# Side-chain swaps in a nanobody against a Marinospirillum ArsR-family regulator

Target, an ArsR-family DNA-binding transcriptional regulator from Marinospirillum: MNLEKMRSQAKEASCFLQACAHQSRLMLLCQLIQEEMNVGQLEERLGIQQPSLSQQLGVLRRQGLISGRRSGQQVYYRVSDSRAKSLVENLYQIFCEEKVNNG

Starting nanobody (VHH): QVQLQESGGGLEQAGDSLRLSCAASGLTSSPYAMGWFRQAPGKEREFVAYIGPFGFITYYTNSVKGRFTISRDNAKNTVYLQMNSLKPEDTAVYYCARDLRKLFTSGEEGYAYWGQGTQVTVSS

The two are predicted to dock like this:
């Protein structure tokens, strides 16, 4: 990999990481990779209050990491970026390990 | 304690397909990364495939890429190995195991709770 290609790839990766690097956004991504949810369900499940919840969903949506589908009068969000799915799966393994007691 | 049970092995002809299942029981409050390994007669157990806890990350040994597909159904606590285009060299006892490392490893030392194995035999 030549230096120019490495610099371009690092810039892209950095922008992607910056979009994910926020406590509330990581909580949203972790929840949304497991189940589609509307904003009310996310507020109830995660305890992230308005207007911060809508602001953080907006950041994720503008960066293309989540998408919404309309169902009746509500929008249900899901993670739509394969990089975000893989990243959050790895972070879950690293930080969310359940204790396993071998006896 | 987690217990793993493989099933679906059998005798097949070269070119056929077979699906293995690995069902987990015990205390499984959240999903775990899992691996499939195989051991042919007279050989060491070798890595076949890996799947992350949510099924987004997978890895395969080179000899099975494009022929085998690992998948999971977390509602059933079951991991699958779909084996297409079987070859005689795929003949082995197939084992599933839970990944003890937090990230992917192909080394068997990084796995635990091994199942008893299921025999797959492919005749030419």
């Amino acid at each position: 990999m030549n230096l120019e290609k490495m610099r371009s790839q690092a810039k892209e990766a950095s922008c992607f990481l910056q979009a994910c690097a926020h406590q509330s956004r990581l909580m949203l991504l972790c929840q949304l990779i497991q189940e589609e949810m509307n904003v009310g369900q996310l507020e109830e499940r995660l305890g992230i209050q308005q207007p911060s919840l809508s602001q953080q969903l907006g950041v994720l949506r503008r960066q293309g990491l989540i998408s919404g589908r309309r169902s009746g009068q509500q929008v249900y969000y899901r993670v739509s970026d394969s990089r975000a799915k893989s990243l959050v799966e790895n972070l879950y393994q690293i930080f969310c390990e359940e204790k396993v007691n071998n006896g | 304690q987690v217990q793993l049970q493989e099933s679906g092995g059998g005798l097949e002809q070269a070119g056929d397909s077979l699906r293995l299942s690995c069902a987990a029981s015990g205390l499984t409050s959240s999903p775990y990364a899992m691996g499939w390994f195989r051991q042919a007669p007279g050989k060491e157990r070798e890595f076949v495939a890996y799947i992350g806890p949510f099924g987004f990350i997978t890895y395969y040994t080179n000899s099975v890429k494009g022929r085998f597909t690992i998948s999971r159904d977390n509602a059933k606590n079951t991991v699958y190995l779909q084996m297409n285009s079987l070859k005689p060299e795929d003949t082995a006892v197939y084992y599933c195991a839970r990944d003890l490392r937090k990230l992917f490893t192909s080394g068997e030392e990084g796995y635990a709770y091994w199942g008893q194995g299921t025999q797959v035999t492919v005749s030419s």

The site is mostly helical, covering target I33 and Q34 and the stretch from K85 toward the C-terminus. The binder's CDR2 gathers around target E89, hydrogen-bonding to it through the backbone of residues 54 to 57, while CDR3 reaches target N90, Q93, I94 and V100. Numbering runs sequentially along each chain and follows no antibody scheme. All structures and outcomes here are computed, and none is measured.

## Variant 1: F54Y+L103S+Y113W

In the starting binder, F54 lies against target I33, Q34, E89 and Y92. Binder L103 touches target N90 and I94, and Y113 touches target V100.

The predicted binding outcome, with the start as the point of comparison, is a large loss. The variant cannot be placed reliably on the target, so no contacts are available to show which swap is responsible. The start remains the running best.

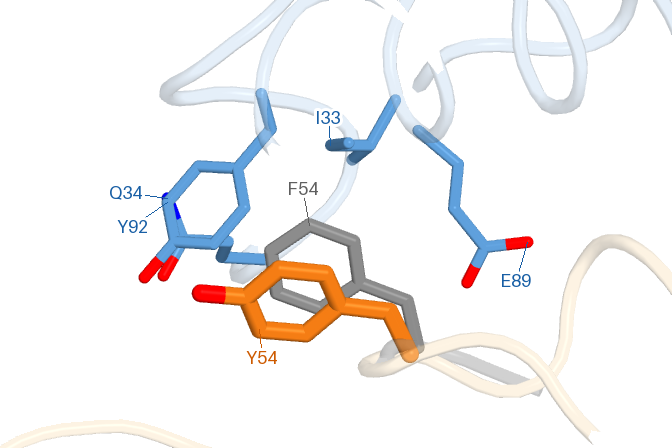
F54Y overlaid on the earlier pose, with the old side chain in gray, the new one in orange, and target I33, Q34, E89 and Y92 in blue. The close-ups each come from a single predicted structure, whose polar contacts are dashed; the description keeps to bonds found in a majority of the models.

## Variant 2: R98S+K102N+L103F

These swaps all fall in CDR3. Binder R98 rests on target V100, K102 hydrogen-bonds with target Q93 and I94, and L103 meets target N90 and I94.

Honestly, this mutant looks like a long step backward in the prediction, and it is dropped. No dependable pose emerges. Removing two positive charges near the target's acidic C-terminal stretch may hurt, but so may the bulkier ring at binder position 103.

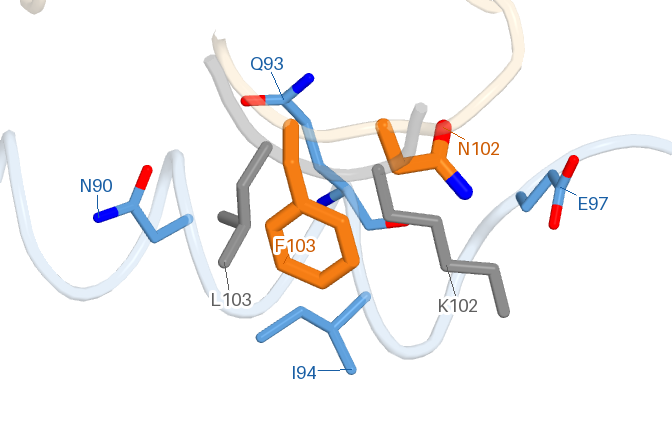
K102N+L103F overlaid on the earlier pose, beside target N90, Q93, I94 and E97.

## Variant 3: Y32R

Binder Y32, in CDR1, only grazes target E98 and V100.

Predicted affinity (Y32R): an improvement over the running best, so the swap is carried forward. R32 lies along target Q93 and E98 and hydrogen-bonds to the backbone of target C96. The pose shifts, bringing binder P31 against target Y92, the A33 backbone into a hydrogen bond with target Q93, and binder R98 into a salt bridge with target E98. Binder Y50 gives up its bond to target Q93, and Y113 leaves target V100.

Arginine's reach and positive charge probably suit this loop, which offers acidic side chains and accessible backbone. Some of the gain may come from the wider rearrangement.

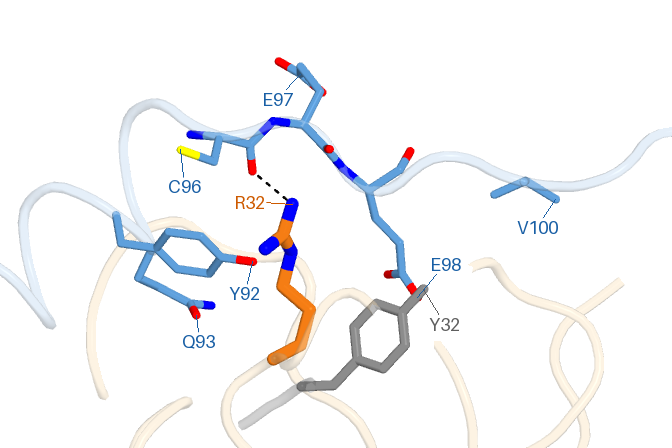
Y32R among target Y92, Q93, C96, E97, E98 and V100.

## Variant 4: F54L+R98L

Binder F54 covers the patch formed by target I33, Q34, E89 and Y92, and binder R98 now pairs with target E98.

Under F54L+R98L, predicted binding is far worse, and the running best stands. The modelled placement is too uncertain to read. Leucine offers neither a flat aromatic face nor a charge for the salt bridge, so either swap could be costly.

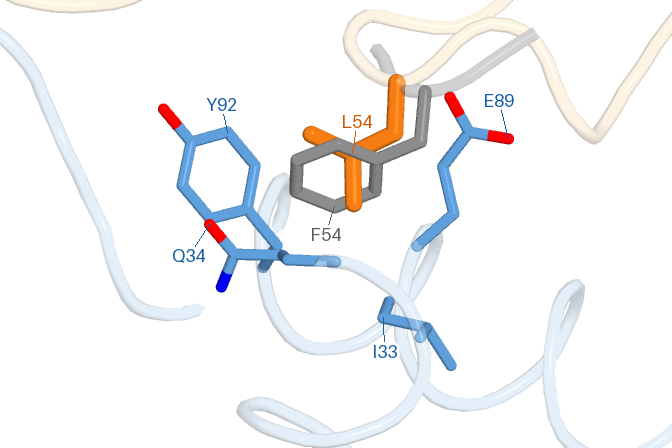
F54L with target I33, Q34, E89 and Y92.

## Variant 5: F56K+I57K+R98N

In CDR2, F56 contacts target I33, K85 and E89, and I57 contacts target S86 and E89. Binder R98 supplies the salt bridge to target E98.

Against the running best, the computed binding outcome is a heavy loss. There is no trustworthy pose, and the swaps are discarded. Lysines might seem a match for target E89, but CDR2 holds that residue largely through its backbone, and target K85 nearby could repel them. Losing the arginine is another possible cause.

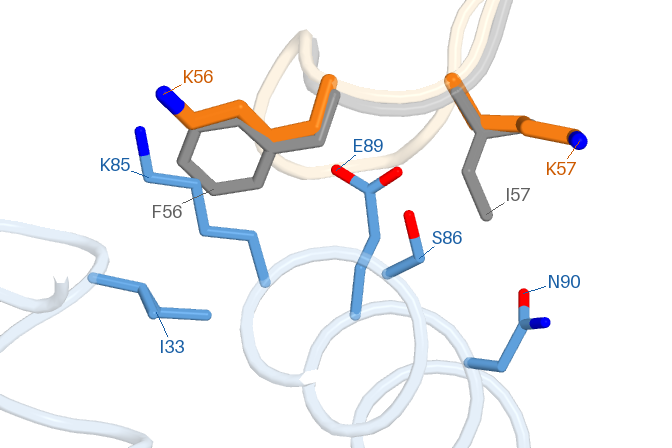
F56K+I57K overlaid on the earlier pose, near target I33, K85, S86, E89 and N90.

## Variant 6: L103I

In the running best, L103 of CDR3 leans on target I94.

Honestly, the L103I mutant looks like a wash in the prediction, so leucine stays. I103 touches target N90 as well as I94. The two side chains match in size and hydrophobicity, and the added contact apparently counts for little in this background.

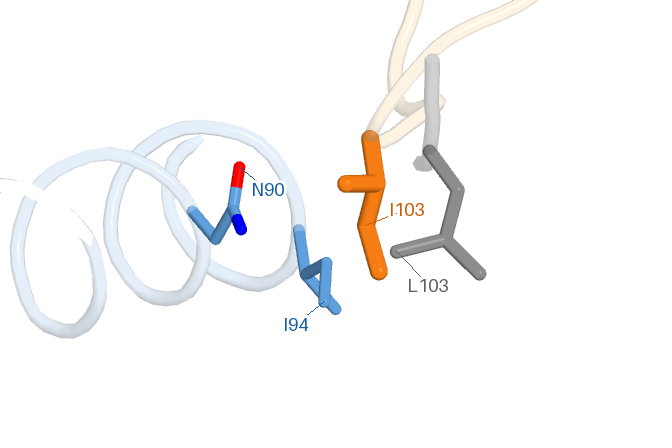
L103I next to target N90 and I94.

## Variant 7: I57N+F104Y

Binder I57 sits against target S86 and E89, with its backbone bonded to E89. F104, in CDR3, has no lasting contact with the target.

Predicted affinity (I57N+F104Y): an improvement, and this becomes the running best. N57 keeps the backbone bond and adds hydrogen bonds to target S86, E89 and N90, including the S86 backbone. Y104 still makes no steady contact, and binder P31 loses its packing on target Y92.

An amide can both donate and accept hydrogen bonds, which plausibly fits this polar face of the helix. That makes N57 the likelier contributor, though the pair is not separated.

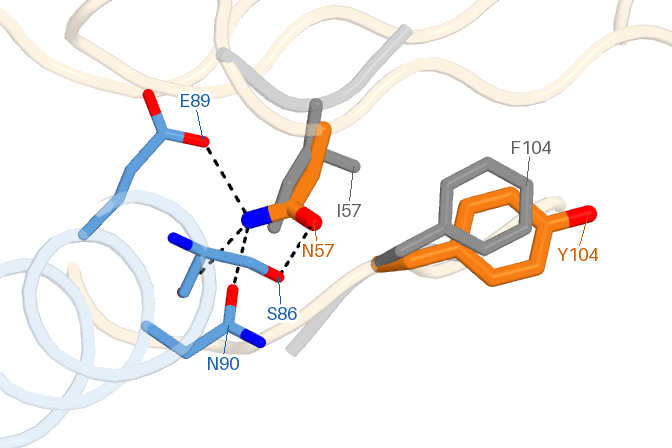
I57N+F104Y, with target S86, E89 and N90.

## Variant 8: R32Y+N57T

Binder R32 bonds to the backbone of target Q93 and C96 and lies against Q93 and E98. Binder N57 holds the polar network with target S86, E89 and N90.

Under R32Y+N57T, modelled binding is much worse, and neither swap is kept. Y32 has no stable contact, and T57 bonds only to target E89. Binder Y50 and D99 pick up hydrogen bonds to target Q93, while the A33 backbone loses its own. The new bonds seem unable to make up for weakening CDR1 and CDR2 together.

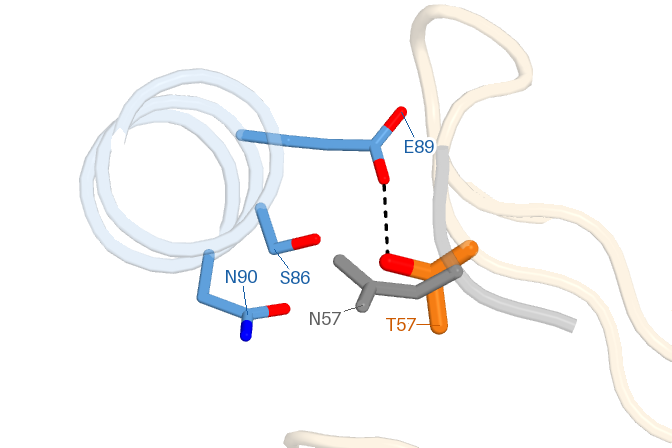
N57T beside target S86, E89 and N90.

## Variant 9: G55Y

Binder G55 sits between the two phenylalanines of CDR2, and its backbone hydrogen-bonds to target E89.

The predicted binding outcome for G55Y, relative to the running best, is a large loss, so glycine stays. This swap alone leaves the complex without a reliable pose. A tyrosine ring probably finds no room so close to the helix, or the loop may need backbone angles that glycine adopts most easily.

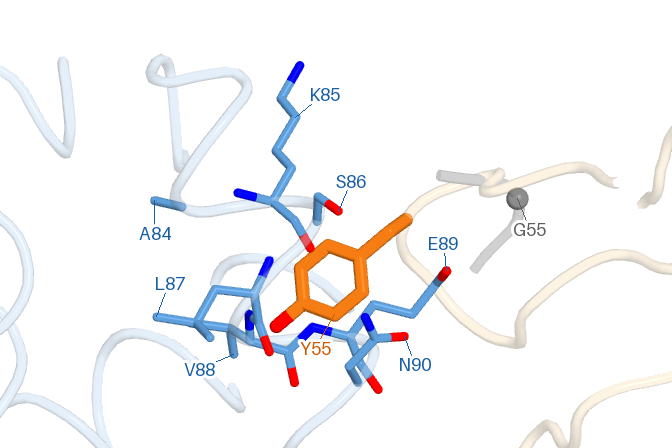
G55Y overlaid on the earlier pose, along target A84 through N90.

## Variant 10: F56R+R101K

Binder F56 rests on target I33, K85 and E89. Binder R101, in CDR3, only brushes target Q93 and I94.

Honestly, this mutant looks like a major step backward in computed binding, and it is set aside. Its placement is unresolved. As in variant 5, a positive charge replaces a ring beside target I33 and K85, which is a plausible mismatch, although R101K cannot be cleared.

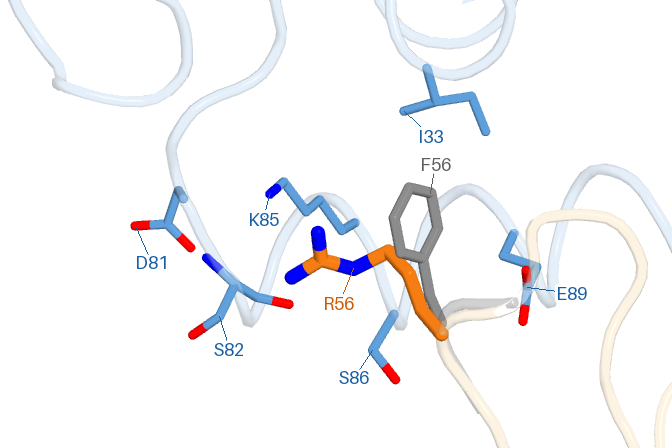
F56R overlaid on the earlier pose, with target I33, D81, S82, K85, S86 and E89.

## Variant 11: D99E

Binder D99, in CDR3, makes only marginal contact with target Q93.

Predicted affinity (D99E): a decline from the running best, which is retained. E99 gains a hydrogen bond to target Q93, but binder R32 loses both its bond and its packing there, and the A33 backbone bond goes too. The longer acid appears to compete with CDR1 for Q93, so the new bond may cost more than it brings.

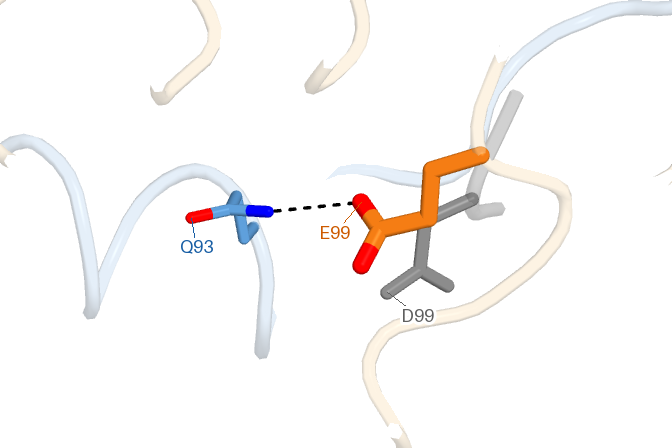
D99E next to target Q93.

## Variant 12: L27G

Binder L27, in CDR1, sits at the edge of the interface, just within reach of target N101.

Under L27G, predicted binding is essentially unaffected, and the swap is not adopted. G27 makes no steady contact, and the pose shifts. Binder R32 trades its contacts with target Q93 and C96 for a bond to the backbone of target E98, and binder Y50 bonds to Q93 again. These exchanges may roughly cancel.

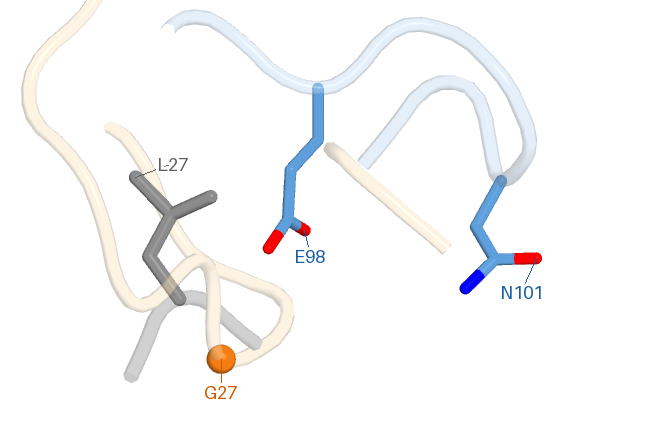
L27G near target E98 and N101.

## Variant 13: R32Y+N57I

Both binder positions return to their starting residues. In the running best, R32 engages target Q93, C96 and E98, and N57 engages target S86, E89 and N90.

Compared with the running best, the expected binding outcome is a steep loss, so R32 and N57 remain. Y32 holds no lasting contact, and I57 touches the same target residues as asparagine but without side-chain hydrogen bonds. Target Q93 gains a bond from binder Y50 and loses the one from A33. Y104 is still present, so it does not seem to sustain the earlier gains by itself.

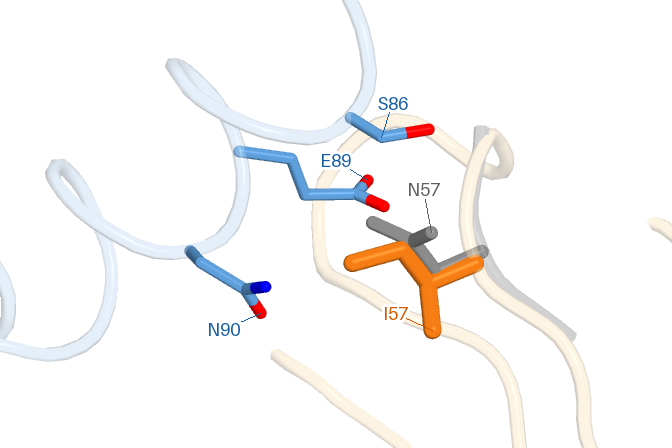
N57I beside target S86, E89 and N90.

## Variant 14: L103I

The swap from variant 6 recurs, now on a binder carrying I57N+F104Y. Here L103 touches target N90 and I94.

Honestly, the L103I mutant now looks like an improvement in the prediction, and it becomes the running best. I103 keeps both contacts and adds target Q93. Branching nearer the backbone may fit the helix better once neighbouring Y104 is present, or once N57 also engages target N90. The benefit seems to depend on the background.

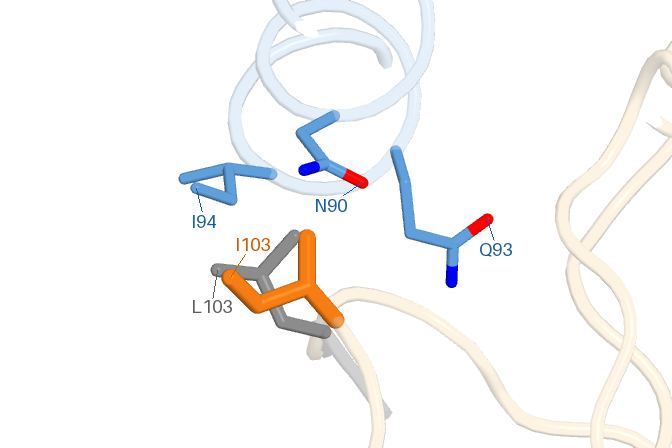
L103I with target N90, Q93 and I94.

## Variant 15: F54Y

Binder F54 nestles among target I33, Q34, E89 and Y92, with its backbone bonded to E89. The swap adds only a hydroxyl.

Predicted affinity (F54Y): a sharp decline from the running best, so phenylalanine stays. Y54 makes the same contacts, which therefore do not explain the result. One possibility is that the hydroxyl is partly buried without a partner. This swap may also account for some of the loss in variant 1.

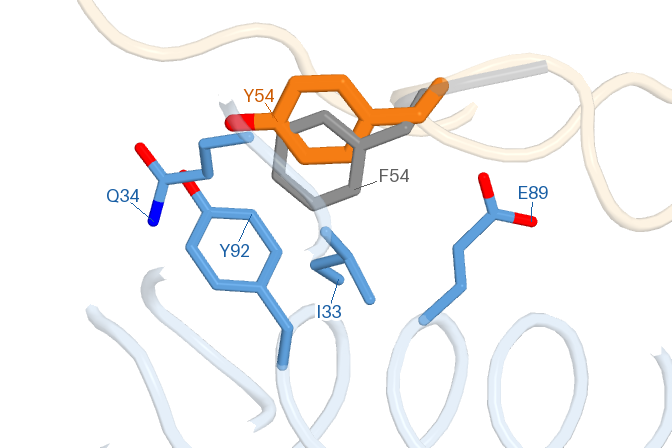
F54Y among target I33, Q34, E89 and Y92.

## Variant 16: D99V+G107T+G110D

Binder D99 now hydrogen-bonds to target Q93 through its backbone. G107 and G110, further along CDR3, have no regular contact with the target.

Under D99V+G107T+G110D, predicted binding is better, and all three swaps are carried forward. V99 keeps the backbone bond, while T107 and D110 make no steady contact, so the interface offers no direct explanation. Replacing two glycines and adding a branched residue might stiffen CDR3, but no single swap can be credited.

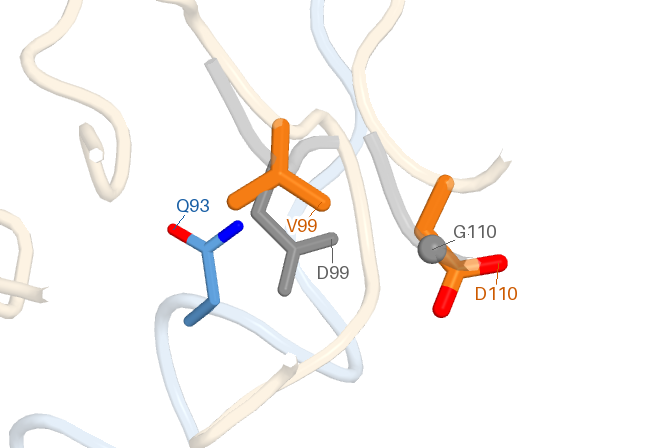
D99V+G110D, with target Q93.

## Variant 17: G52T+N57T

Binder G52, in CDR2, scarcely reaches target E89. N57 hydrogen-bonds to target S86, E89 and N90.

The predicted binding outcome, set against the running best, is a large loss, and the pair is dropped. T52 presses on target E89 and hydrogen-bonds to it, but T57 retains only a glancing contact with E89, and binder A33 stops packing against target Q93. As in variant 8, threonine does not reproduce the asparagine network. T52 may also crowd E89, since even the backbone bond from position 57 disappears.

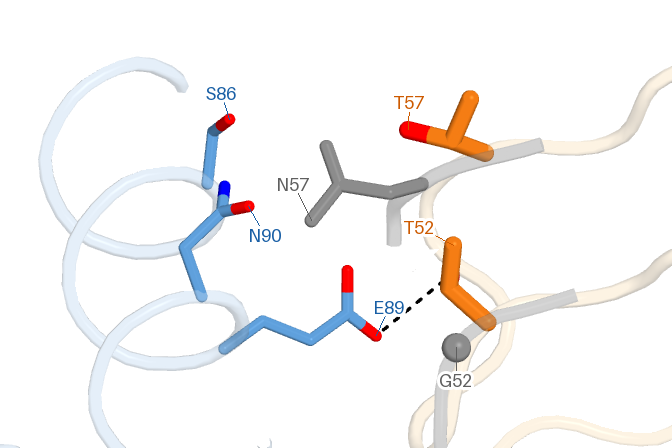
G52T+N57T near target S86, E89 and N90.

## The resulting design

The overall best is variant 16, which carries Y32R+I57N+D99V+L103I+F104Y+G107T+G110D. It is predicted to bind far better than the start, and its interface is modelled with confidence.

Final sequence: QVQLQESGGGLEQAGDSLRLSCAASGLTSSPRAMGWFRQAPGKEREFVAYIGPFGFNTYYTNSVKGRFTISRDNAKNTVYLQMNSLKPEDTAVYYCARVLRKIYTSTEEDYAYWGQGTQVTVSS

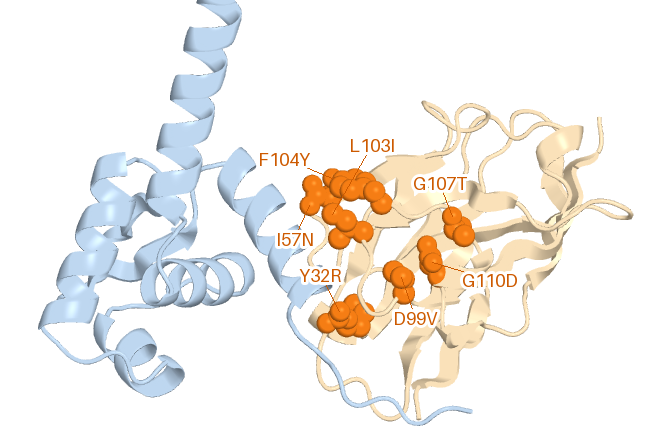
The whole final complex, with the target in pale blue, the binder in pale orange, and side chains that differ from the start as orange spheres.

## What this target wants from a binder

The predictions favor a binder that holds target E89 and Q93 with its own backbone. Binder residues 54 to 57 bond to E89, while A33, V99, L100 and K102 bond to Q93.

In CDR2, they favor phenylalanine at 54 against target I33 and Y92, and glycine at 55. Combined swaps also point to phenylalanine at 56, and to asparagine at 57 for hydrogen bonding with target S86, E89 and N90.

Toward the target's acidic loop, they favor positive charge. Binder R32 has the most direct support, and in the final model binder R98 and R101 form salt bridges with target E98 and E97, respectively. An aliphatic side chain at binder 103 suits target I94, with isoleucine ahead of leucine only in the later background.

The predictions disfavor tyrosine at binder 54 or 55 and glutamate at 99. Positive charge at 56, threonine at 57 and replacement of R98 are also suspect, though they appear only alongside other swaps. A new hydrogen bond to target E89 or Q93 is not expected to help if it displaces those already there.